A site that mixes exposed hydrophobic side chains with acidic and basic ones poses a chemical problem: a binder must cover the greasy surface without stranding charges away from water. Here the site belongs to an HTH luxR-type domain-containing protein from Citrobacter, and the binder is a 63-residue minibinder. All structures and outcomes are computed rather than measured, and may be mistaken.

Target: MSKAVFLGDSIYPWLGMREILRGSSLLIDIAYFSSQTLSAVNKLSHETDCIIINPGNSDLLKYARIIRNMALHPSTKIIVLADEVTFSIFQTVCGMNMQFLDQDASLDQLLHTITRITQNKKSRNIKELNNKITANEFNVMMMLARGWSLTQIAGASQKSEKTIGAYKSNIARKLGKHNTRLKYTISHYSQS

Starting binder: MRTFDLTKLDFPEGMSDDDKVAFIYEKLKAKGFTDKEILFVMRRQAKRERRAANGENPDADLQ

The two are predicted to dock like this:
Amino acid sequence: MSKAVFLGDSIYPWLGMREILRGSSLLIDIAYFSSQTLSAVNKLSHETDCIIINPGNSDLLKYARIIRNMALHPSTKIIVLADEVTFSIFQTVCGMNMQFLDQDASLDQLLHTITRITQNKKSRNIKELNNKITANEFNVMMMLARGWSLTQIAGASQKSEKTIGAYKSNIARKLGKHNTRLKYTISHYSQS
Amino acid sequence: MRTFDLTKLDFPEGMSDDDKVAFIYEKLKAKGFTDKEILFVMRRQAKRERRAANGENPDADLQ
């Protein structure tokens, strides 16, 4: 029996996923967590074989922070239920290998993809990402999302404004064509 | 495929996510929905929520 966690803020993708899995020959026990139950997710990380994330556009940074702070076993699969663009951004921001699950795929394709991913025993750490947001860059990204100025970030980080500006430039370069979409996500995140 | 607007269900307060699935199944099975139709309803509602969150017409491409 594999143990899985579903992370997302809507119950309907979760309920649909659970019923698809319960109707299949896959022996997956899956539990739901929303952004409001973040502390419980950290407690489950050592026992979890698979994490399915449905981050949505407005919640990318929130779920990226959750995943980056989890103590995940290298064999744990991270599956992103999203569109291709959201997946690409999320993997880059998280800075770790993840698996794409197309949220609009047929039921048969969803099951086929999940089966292939969960039966693969390879570690997430075997292949290096070419273009990933580093831990330092992610911390700068989160402070920018909270509305901090470069001066404030530099002071809090005990780094020069020039260094923080370089991090900001590197973040923009790594996101490339998707940088504008993430700017909208940052703006939404800071308005809590 | 039969459709149903899940926002019209009155979930009892404090219901767990497992209980919500059982409640959806119970109510839709009572209306004659098959398991496959209930999965379609859930996936359609998820799609409608995504479209609404993106500022799109939630009923686009629905028949």
């Amino acid at each position: 029996m594999s143990k899985a966690v579903f992370l997302g803020d809507s119950i309907y993708p979760w309920l649909g996923m659970r019923e698809i899995l319960r109707g299949s020959s896959l022996l997956i026990d899956i539990a739901y967590f929303s952004s409001q139950t973040l502390s419980a997710v950290n407690k489950l990380s050592h026992e979890t074989d698979c994490i399915i994330i449905n981050p949505g556009n407005s919640d990318l940074l929130k779920y990226a922070r959750i995943i980056r702070n989890m103590a995940l076993h290298p064999s744990t699969k991270i599956i992103v239920l999203a569109d291709e663009v959201t997946f690409s951004i999320f993997q880059t921001v998280c800075g770790m290998n993840m698996q794409f699950l197309d949220q609009d795929a047929s039921l048969d394709q969803l099951l086929h993809t999940i089966t292939r991913i969960t039966q693969n025993k390879k570690s997430r750490n075997i292949k290096e990402l070419n273009n990933k947001i580093t831990a330092n860059e992610f911390n700068v990204m989160m402070m920018l999302a909270r509305g901090w100025s470069l001066t404030q970030i530099a002071g809090a980080s005990q780094k020069s404004e020039k260094t923080i500006g370089a991090y900001k430039s590197n973040i923009a370069r790594k996101l490339g064509k998707h940088n504008t979409r993430l700017k909208y996500t940052i703006s939404h995140y800071s308005q809590s | 495929m039969r459709t149903f607007d899940l926002t019209k269900l009155d979930f009892p307060e404090g219901m767990s996510d497992d209980d919500k699935v059982a409640f959806i199944y119970e109510k839709l099975k009572a209306k004659g929905f098959t398991d496959k139709e209930i999965l379609f309803v859930m996936r359609r509602q998820a799609k409608r929520e995504r479209r609404a969150a993106n500022g799109e017409n939630p009923d686009a491409d629905l028949q």

Each mutant is made from the best design so far, called the reference, and compared with it. Residues are the binder's unless marked as the target's. The starting binder cannot be placed reliably on the target, so its contacts are unknown.

## Positions 42 and 43

Relative to the reference, would M42->L with R43->Y, both in helix 2, be expected to raise or lower binding?

Prediction: Lower it, most likely. No dependable pose emerges to explain the loss.

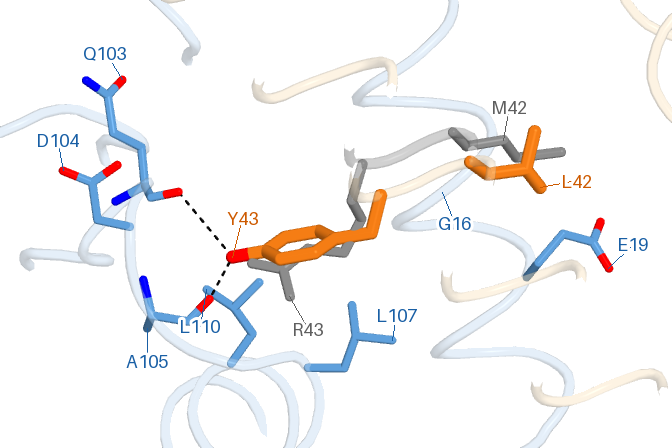
M42->L and R43->Y near target G16, A105 and L107, with old side chains gray, new ones orange and target residues blue. Only one of the repeated predictions is pictured each time, with dashes for its possible hydrogen bonds; the text follows the consensus of the predictions, so the two can differ.

## Position 42

Does M42->L alone raise, lower or preserve binding?

Prediction: Roughly preserves it. Leucine keeps the position hydrophobic, and the binder's placement stays uncertain. A tie leaves the reference unchanged.

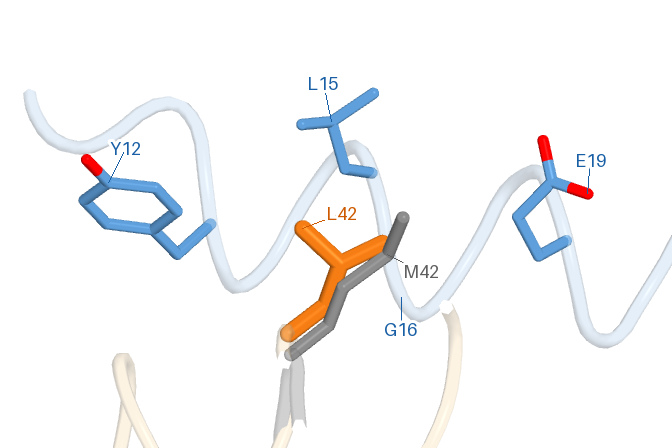
M42->L with target Y12, L15, G16 and E19.

## Position 43

Is the R43->Y mutant, which trades a positive charge for an aromatic ring, likely to gain or lose affinity?

Prediction: Likely to lose affinity. Without a trustworthy pose, the cause is unclear.

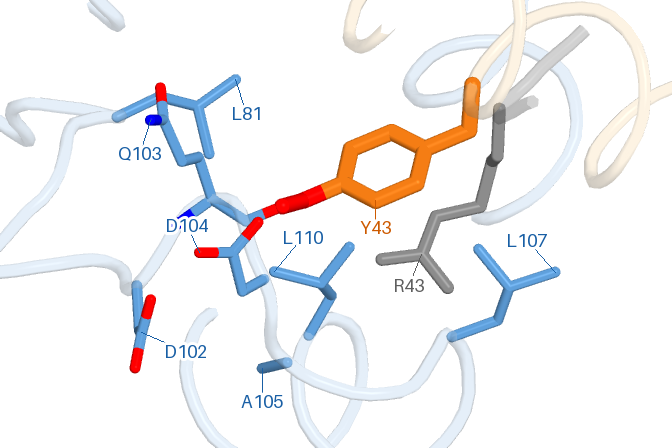
R43->Y with target D104, A105, L107 and L110.

## Position 20

Does K20->R, in helix 1, leave binding better or worse?

Prediction: Worse. The charge is conserved, and there are no reliable contacts to account for the drop.

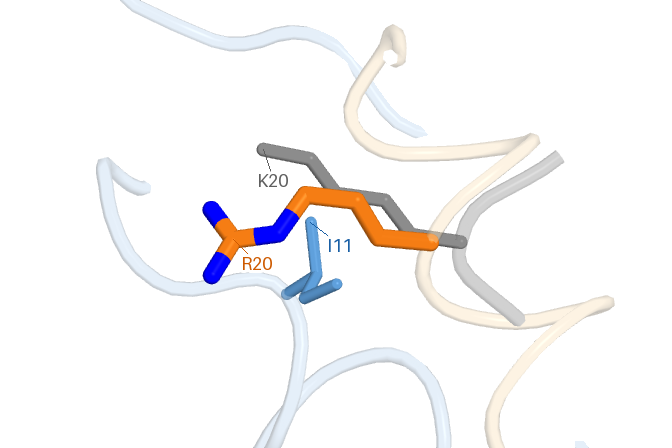
K20->R near target I11, with the old binder laid onto the new pose.

## Positions 40 and 60

Would F40->E in helix 2, with A60->G in a loop, be expected to raise or lower binding?

Prediction: Neither; binding likely stays about level. An added acid and a more flexible loop leave the pose unresolved.

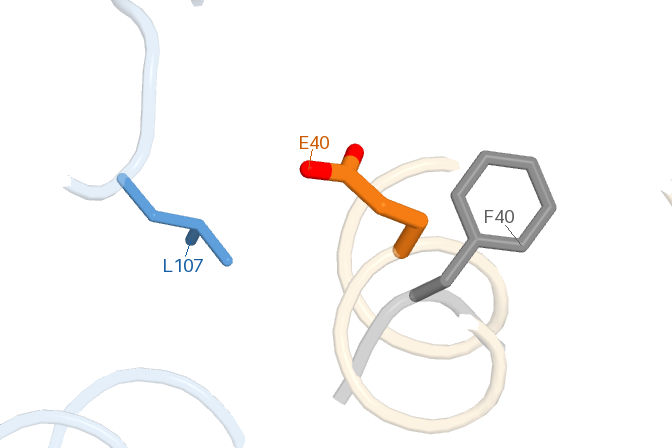
F40->E with target L107.

## Positions 42 and 58

Does M42->L, with the loop swap P58->V, raise, lower or preserve binding?

Prediction: More or less preserves it. Replacing the rigid proline brings no clearer placement.

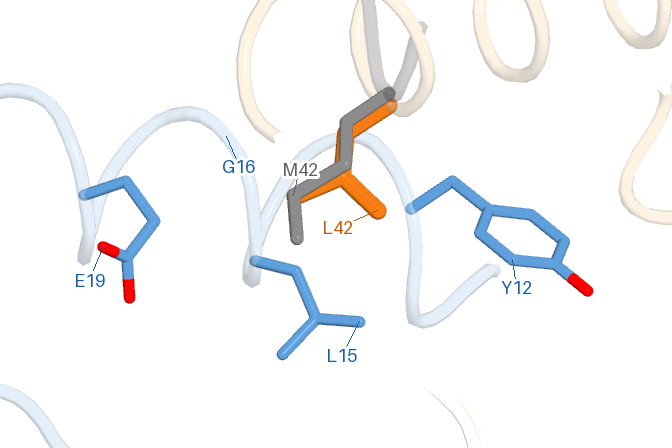
M42->L beside target Y12, L15, G16 and E19.

## Position 40

Is the mutant carrying only F40->E likely to gain or lose affinity?

Prediction: Likely neither; affinity probably holds. The ring seems dispensable here, though the pose remains uncertain.

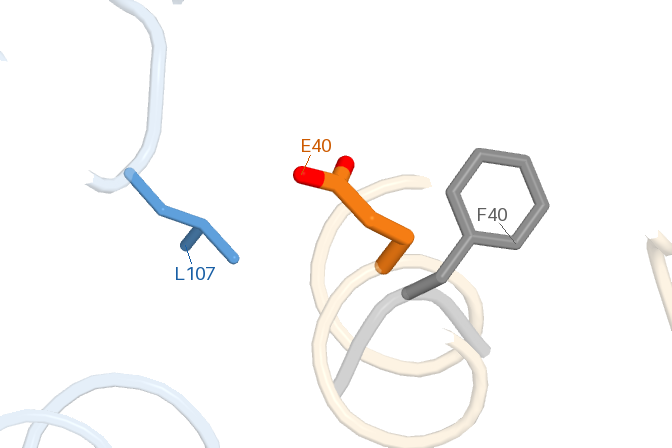
F40->E beside target L107.

## Positions 40 and 43

Does F40->E together with R43->Y leave binding better or worse than the reference, still the starting binder?

Prediction: Far better, and this mutant becomes the reference. The binder now has a well-defined pose. Y43 lies against target P13, S106, L107 and L110 and hydrogen bonds to the backbone of target A105, while E40 only grazes target L107.

Tyrosine plausibly suits this largely nonpolar patch, with its hydroxyl available for the backbone. Yet the predicted gain needs both swaps, since tyrosine alone hurts and glutamate alone is neutral. The slight contact at E40 does not explain that dependence.

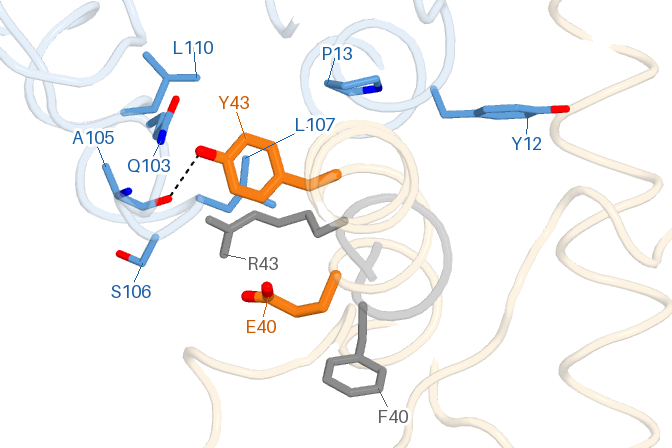
R43->Y and F40->E with target P13, A105, S106, L107 and L110.

## Positions 43 and 46

Y43 covers that patch, and A46, a helical turn away, touches target P13. Would Y43->D with A46->L be expected to raise or lower binding?

Prediction: Lower it sharply, most likely. The pose is no longer reliable. Aspartate may bring charge against nonpolar surface, or leucine may crowd the target's proline, but the two effects cannot be separated.

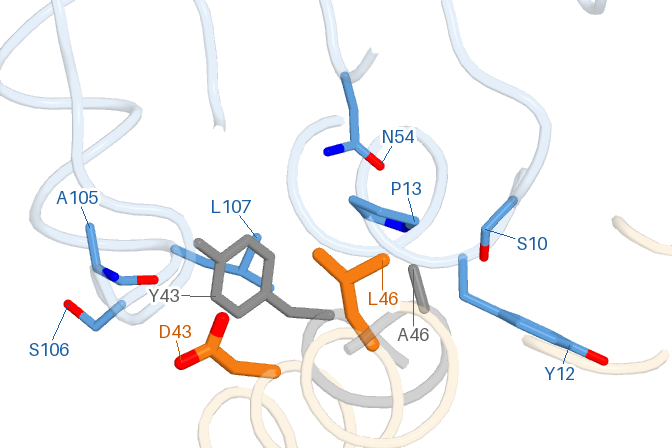
Y43->D and A46->L with target P13, A105 and L107.

## Position 18

D18, in helix 1, forms salt bridges with target R18 and R22, close to the like-charged target E19. Does D18->S raise, lower or preserve binding?

Prediction: Lowers it greatly, and the binder loses its clear placement. Neutral serine cannot form salt bridges, suggesting that attraction to the arginines outweighs repulsion from the glutamate.

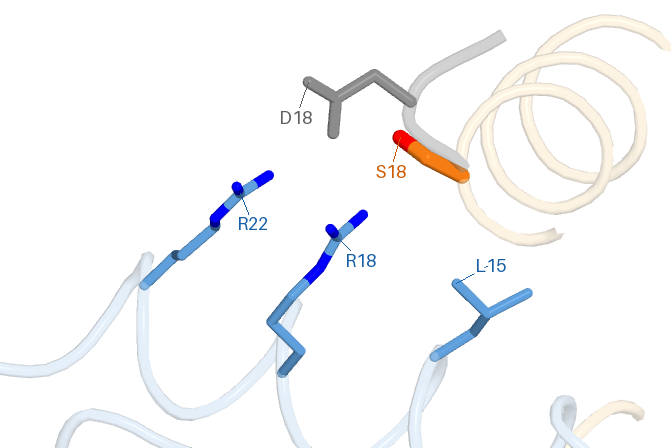
D18->S near target L15, R18 and R22, with the mutant laid onto the earlier design's pose.

## Positions 21 and 45

V21, in helix 1, rests on target L15 and E19, and Q45, in helix 2, on target Y12. Is a mutant with V21->Q and Q45->M likely to gain or lose affinity?

Prediction: Likely to lose much of its affinity, with no dependable pose. Polar glutamine may cover the target's leucine poorly, though either swap could be responsible.

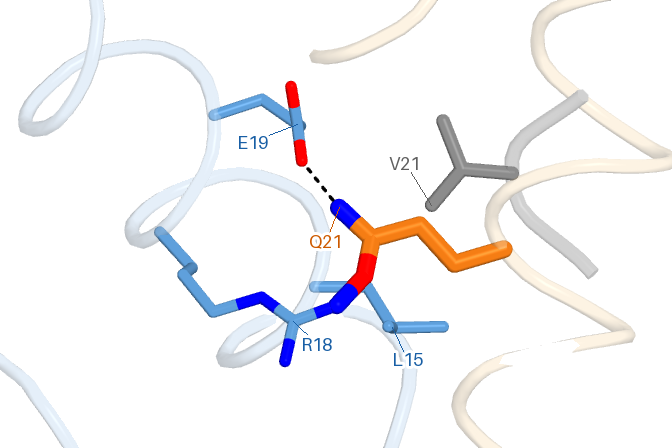
V21->Q with target L15, R18 and E19.

## Positions 6 and 50

Loop residue L6 touches target Y12. R50, in helix 2, lies against target G56 and Q103, with a backbone hydrogen bond to target N57 and a salt bridge to target D104. Do L6->I and R50->K leave binding better or worse?

Prediction: Far worse, and the pose becomes uncertain. Both swaps keep their chemical class, so shape or reach probably matters at one position or both.

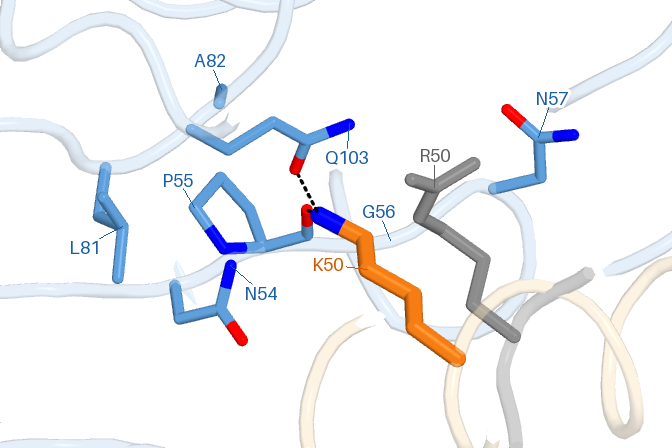
R50->K with target G56, N57 and Q103.

## Positions 37 and 43

E37, in helix 2, makes no lasting target contact, while Y43 has its nonpolar patch and its bond to target A105. Would E37->Q with Y43->Q be expected to raise or lower binding?

Prediction: Lower it, most likely. Q37 still has no steady partner. Q43 hydrogen bonds to the backbone of target P13 and touches target I20 and L110. L39 trades target G16 for target L107, and R44 replaces R51 in a salt bridge with target D104. Losing the broad ring is the likelier cause, although it is not isolated.

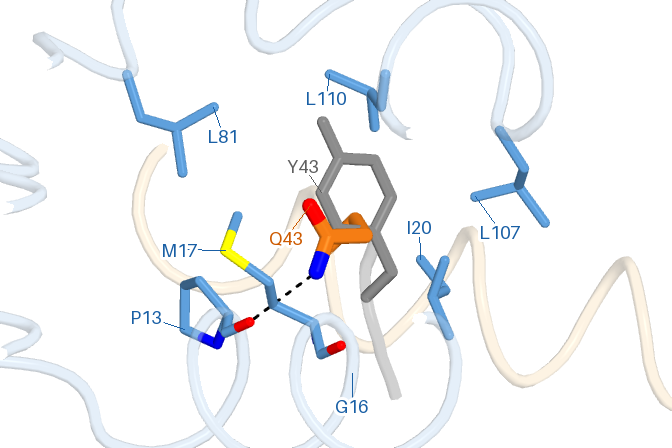
Y43->Q with target P13, I20 and L110.

## Positions 42 and 43 again

M42 rests on target G16, and Y43 supplies both ring packing and a hydrogen bond. Does M42->L with Y43->F raise, lower or preserve binding?

Prediction: Roughly preserves it, so the reference stays. In a shifted pose, L42 meets target Y12 and L15, and F43 meets target P13, G16, I20, L107 and L110. D17 and V21 now reach target I11. The ring may matter more than the hydroxyl, or the new packing may offset the lost bond.

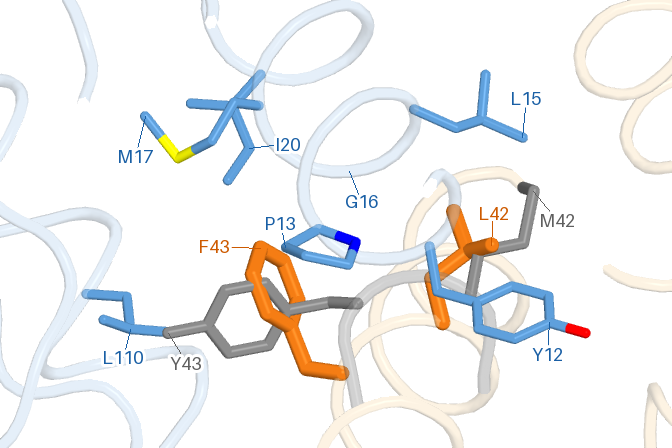
Y43->F and M42->L with target Y12, P13, L15, I20 and L110.

## Positions 11 and 39

Loop residue F11 touches target Y12, and L39, in helix 2, covers target G16 and I20. Is a mutant with F11->I and L39->S likely to gain or lose affinity?

Prediction: Likely to lose a great deal. The new isoleucine finds no stable contact. S39 still touches target G16 and hydrogen bonds to the backbone of target G16 and I20, but the pose moves and D18 loses its salt bridge to target R18. The new hydrogen bonds apparently cannot repay these losses, and either swap may contribute.

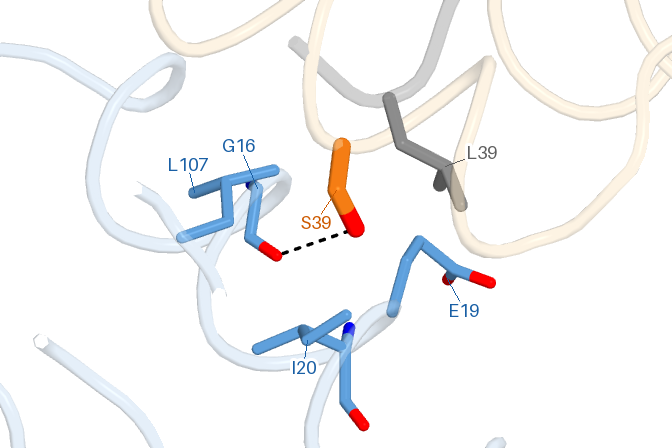
L39->S with target G16, E19, I20 and L107.

## Position 11

F11 leans on target Y12. Does F11->M leave binding better or worse?

Prediction: Better, and this mutant becomes the reference. M11 touches the same tyrosine, so the contacts alone do not explain the gain. A flexible, unbranched chain may fit the ring more comfortably.

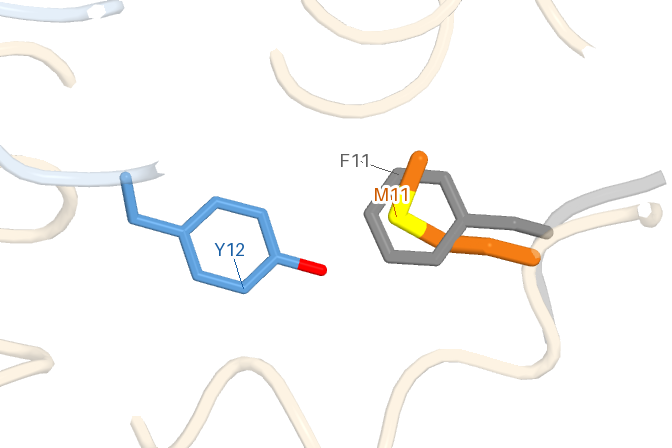
F11->M with target Y12.

## Position 45

Q45 also lies against target Y12. Would Q45->N be expected to raise or lower binding?

Prediction: Lower it steeply, most likely, leaving no reliable pose. Asparagine keeps the amide but is one carbon shorter and less suited to helices, so lost reach or a weakened helix 2 could be the cause.

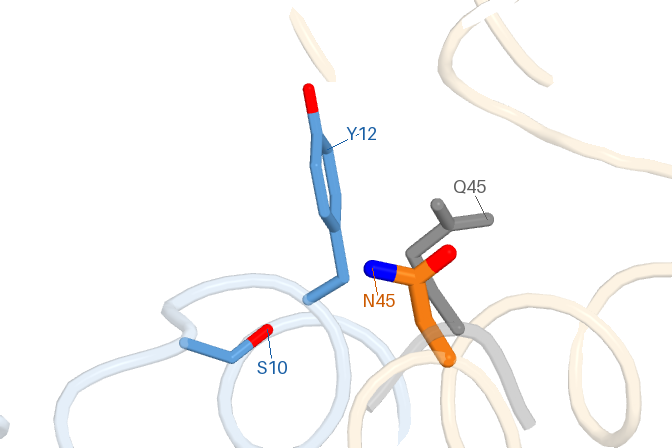
Q45->N with target S10 and Y12.

## Position 39

L39 sits over target G16 and I20. Does L39->T raise, lower or preserve binding?

Prediction: Lowers it greatly. T39 touches target L107 instead, Y43 loses its hydrogen bond to target A105, and D17 leaves target L15. As with serine, a short polar side chain probably cannot fill the space over the target's glycine.

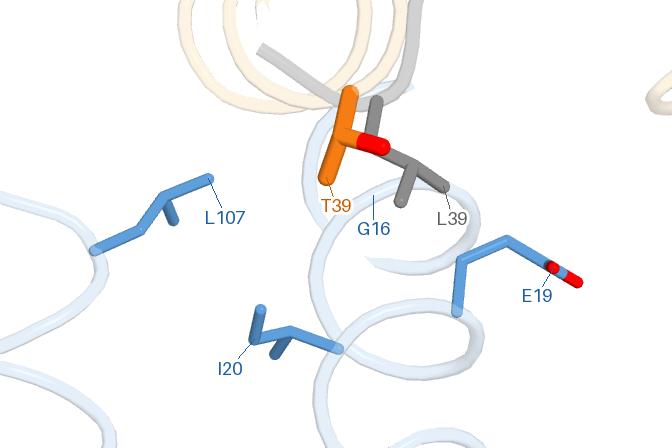
L39->T with target G16, I20 and L107.

## What the target favors

The best design carries F11->M, F40->E and R43->Y, and is predicted to bind far better than the start.

Final binder: MRTFDLTKLDMPEGMSDDDKVAFIYEKLKAKGFTDKEILEVMYRQAKRERRAANGENPDADLQ

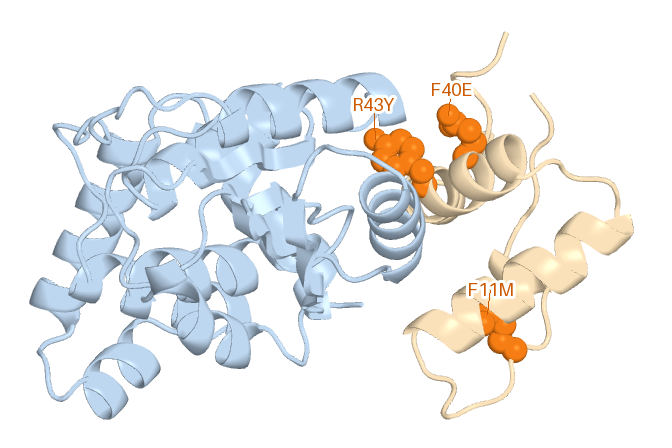
The whole final complex, with the target pale blue, the binder pale orange and side chains that differ from the start as orange spheres.

The predictions favor an aromatic ring at binder position 43, against target P13, L107 and L110, with tyrosine helping only once E40 accompanies it. Nearby, they favor leucine at 39 over target G16 and I20. Target Y12 is surrounded by binder L6, M11, I24 and Q45, with methionine preferred to phenylalanine at 11 and glutamine to asparagine at 45.

Complementary charges flank this packing: binder D18 faces target R18 and R22, and binder R50 and R51 face target D104. Keeping L6, V21, A46 and R50 looks prudent, though each is changed only in a paired swap. The predictions argue against removing the acid at 18, shortening the side chain at 45, placing small polar residues at 39, or trading the ring at 43 for aspartate or glutamine.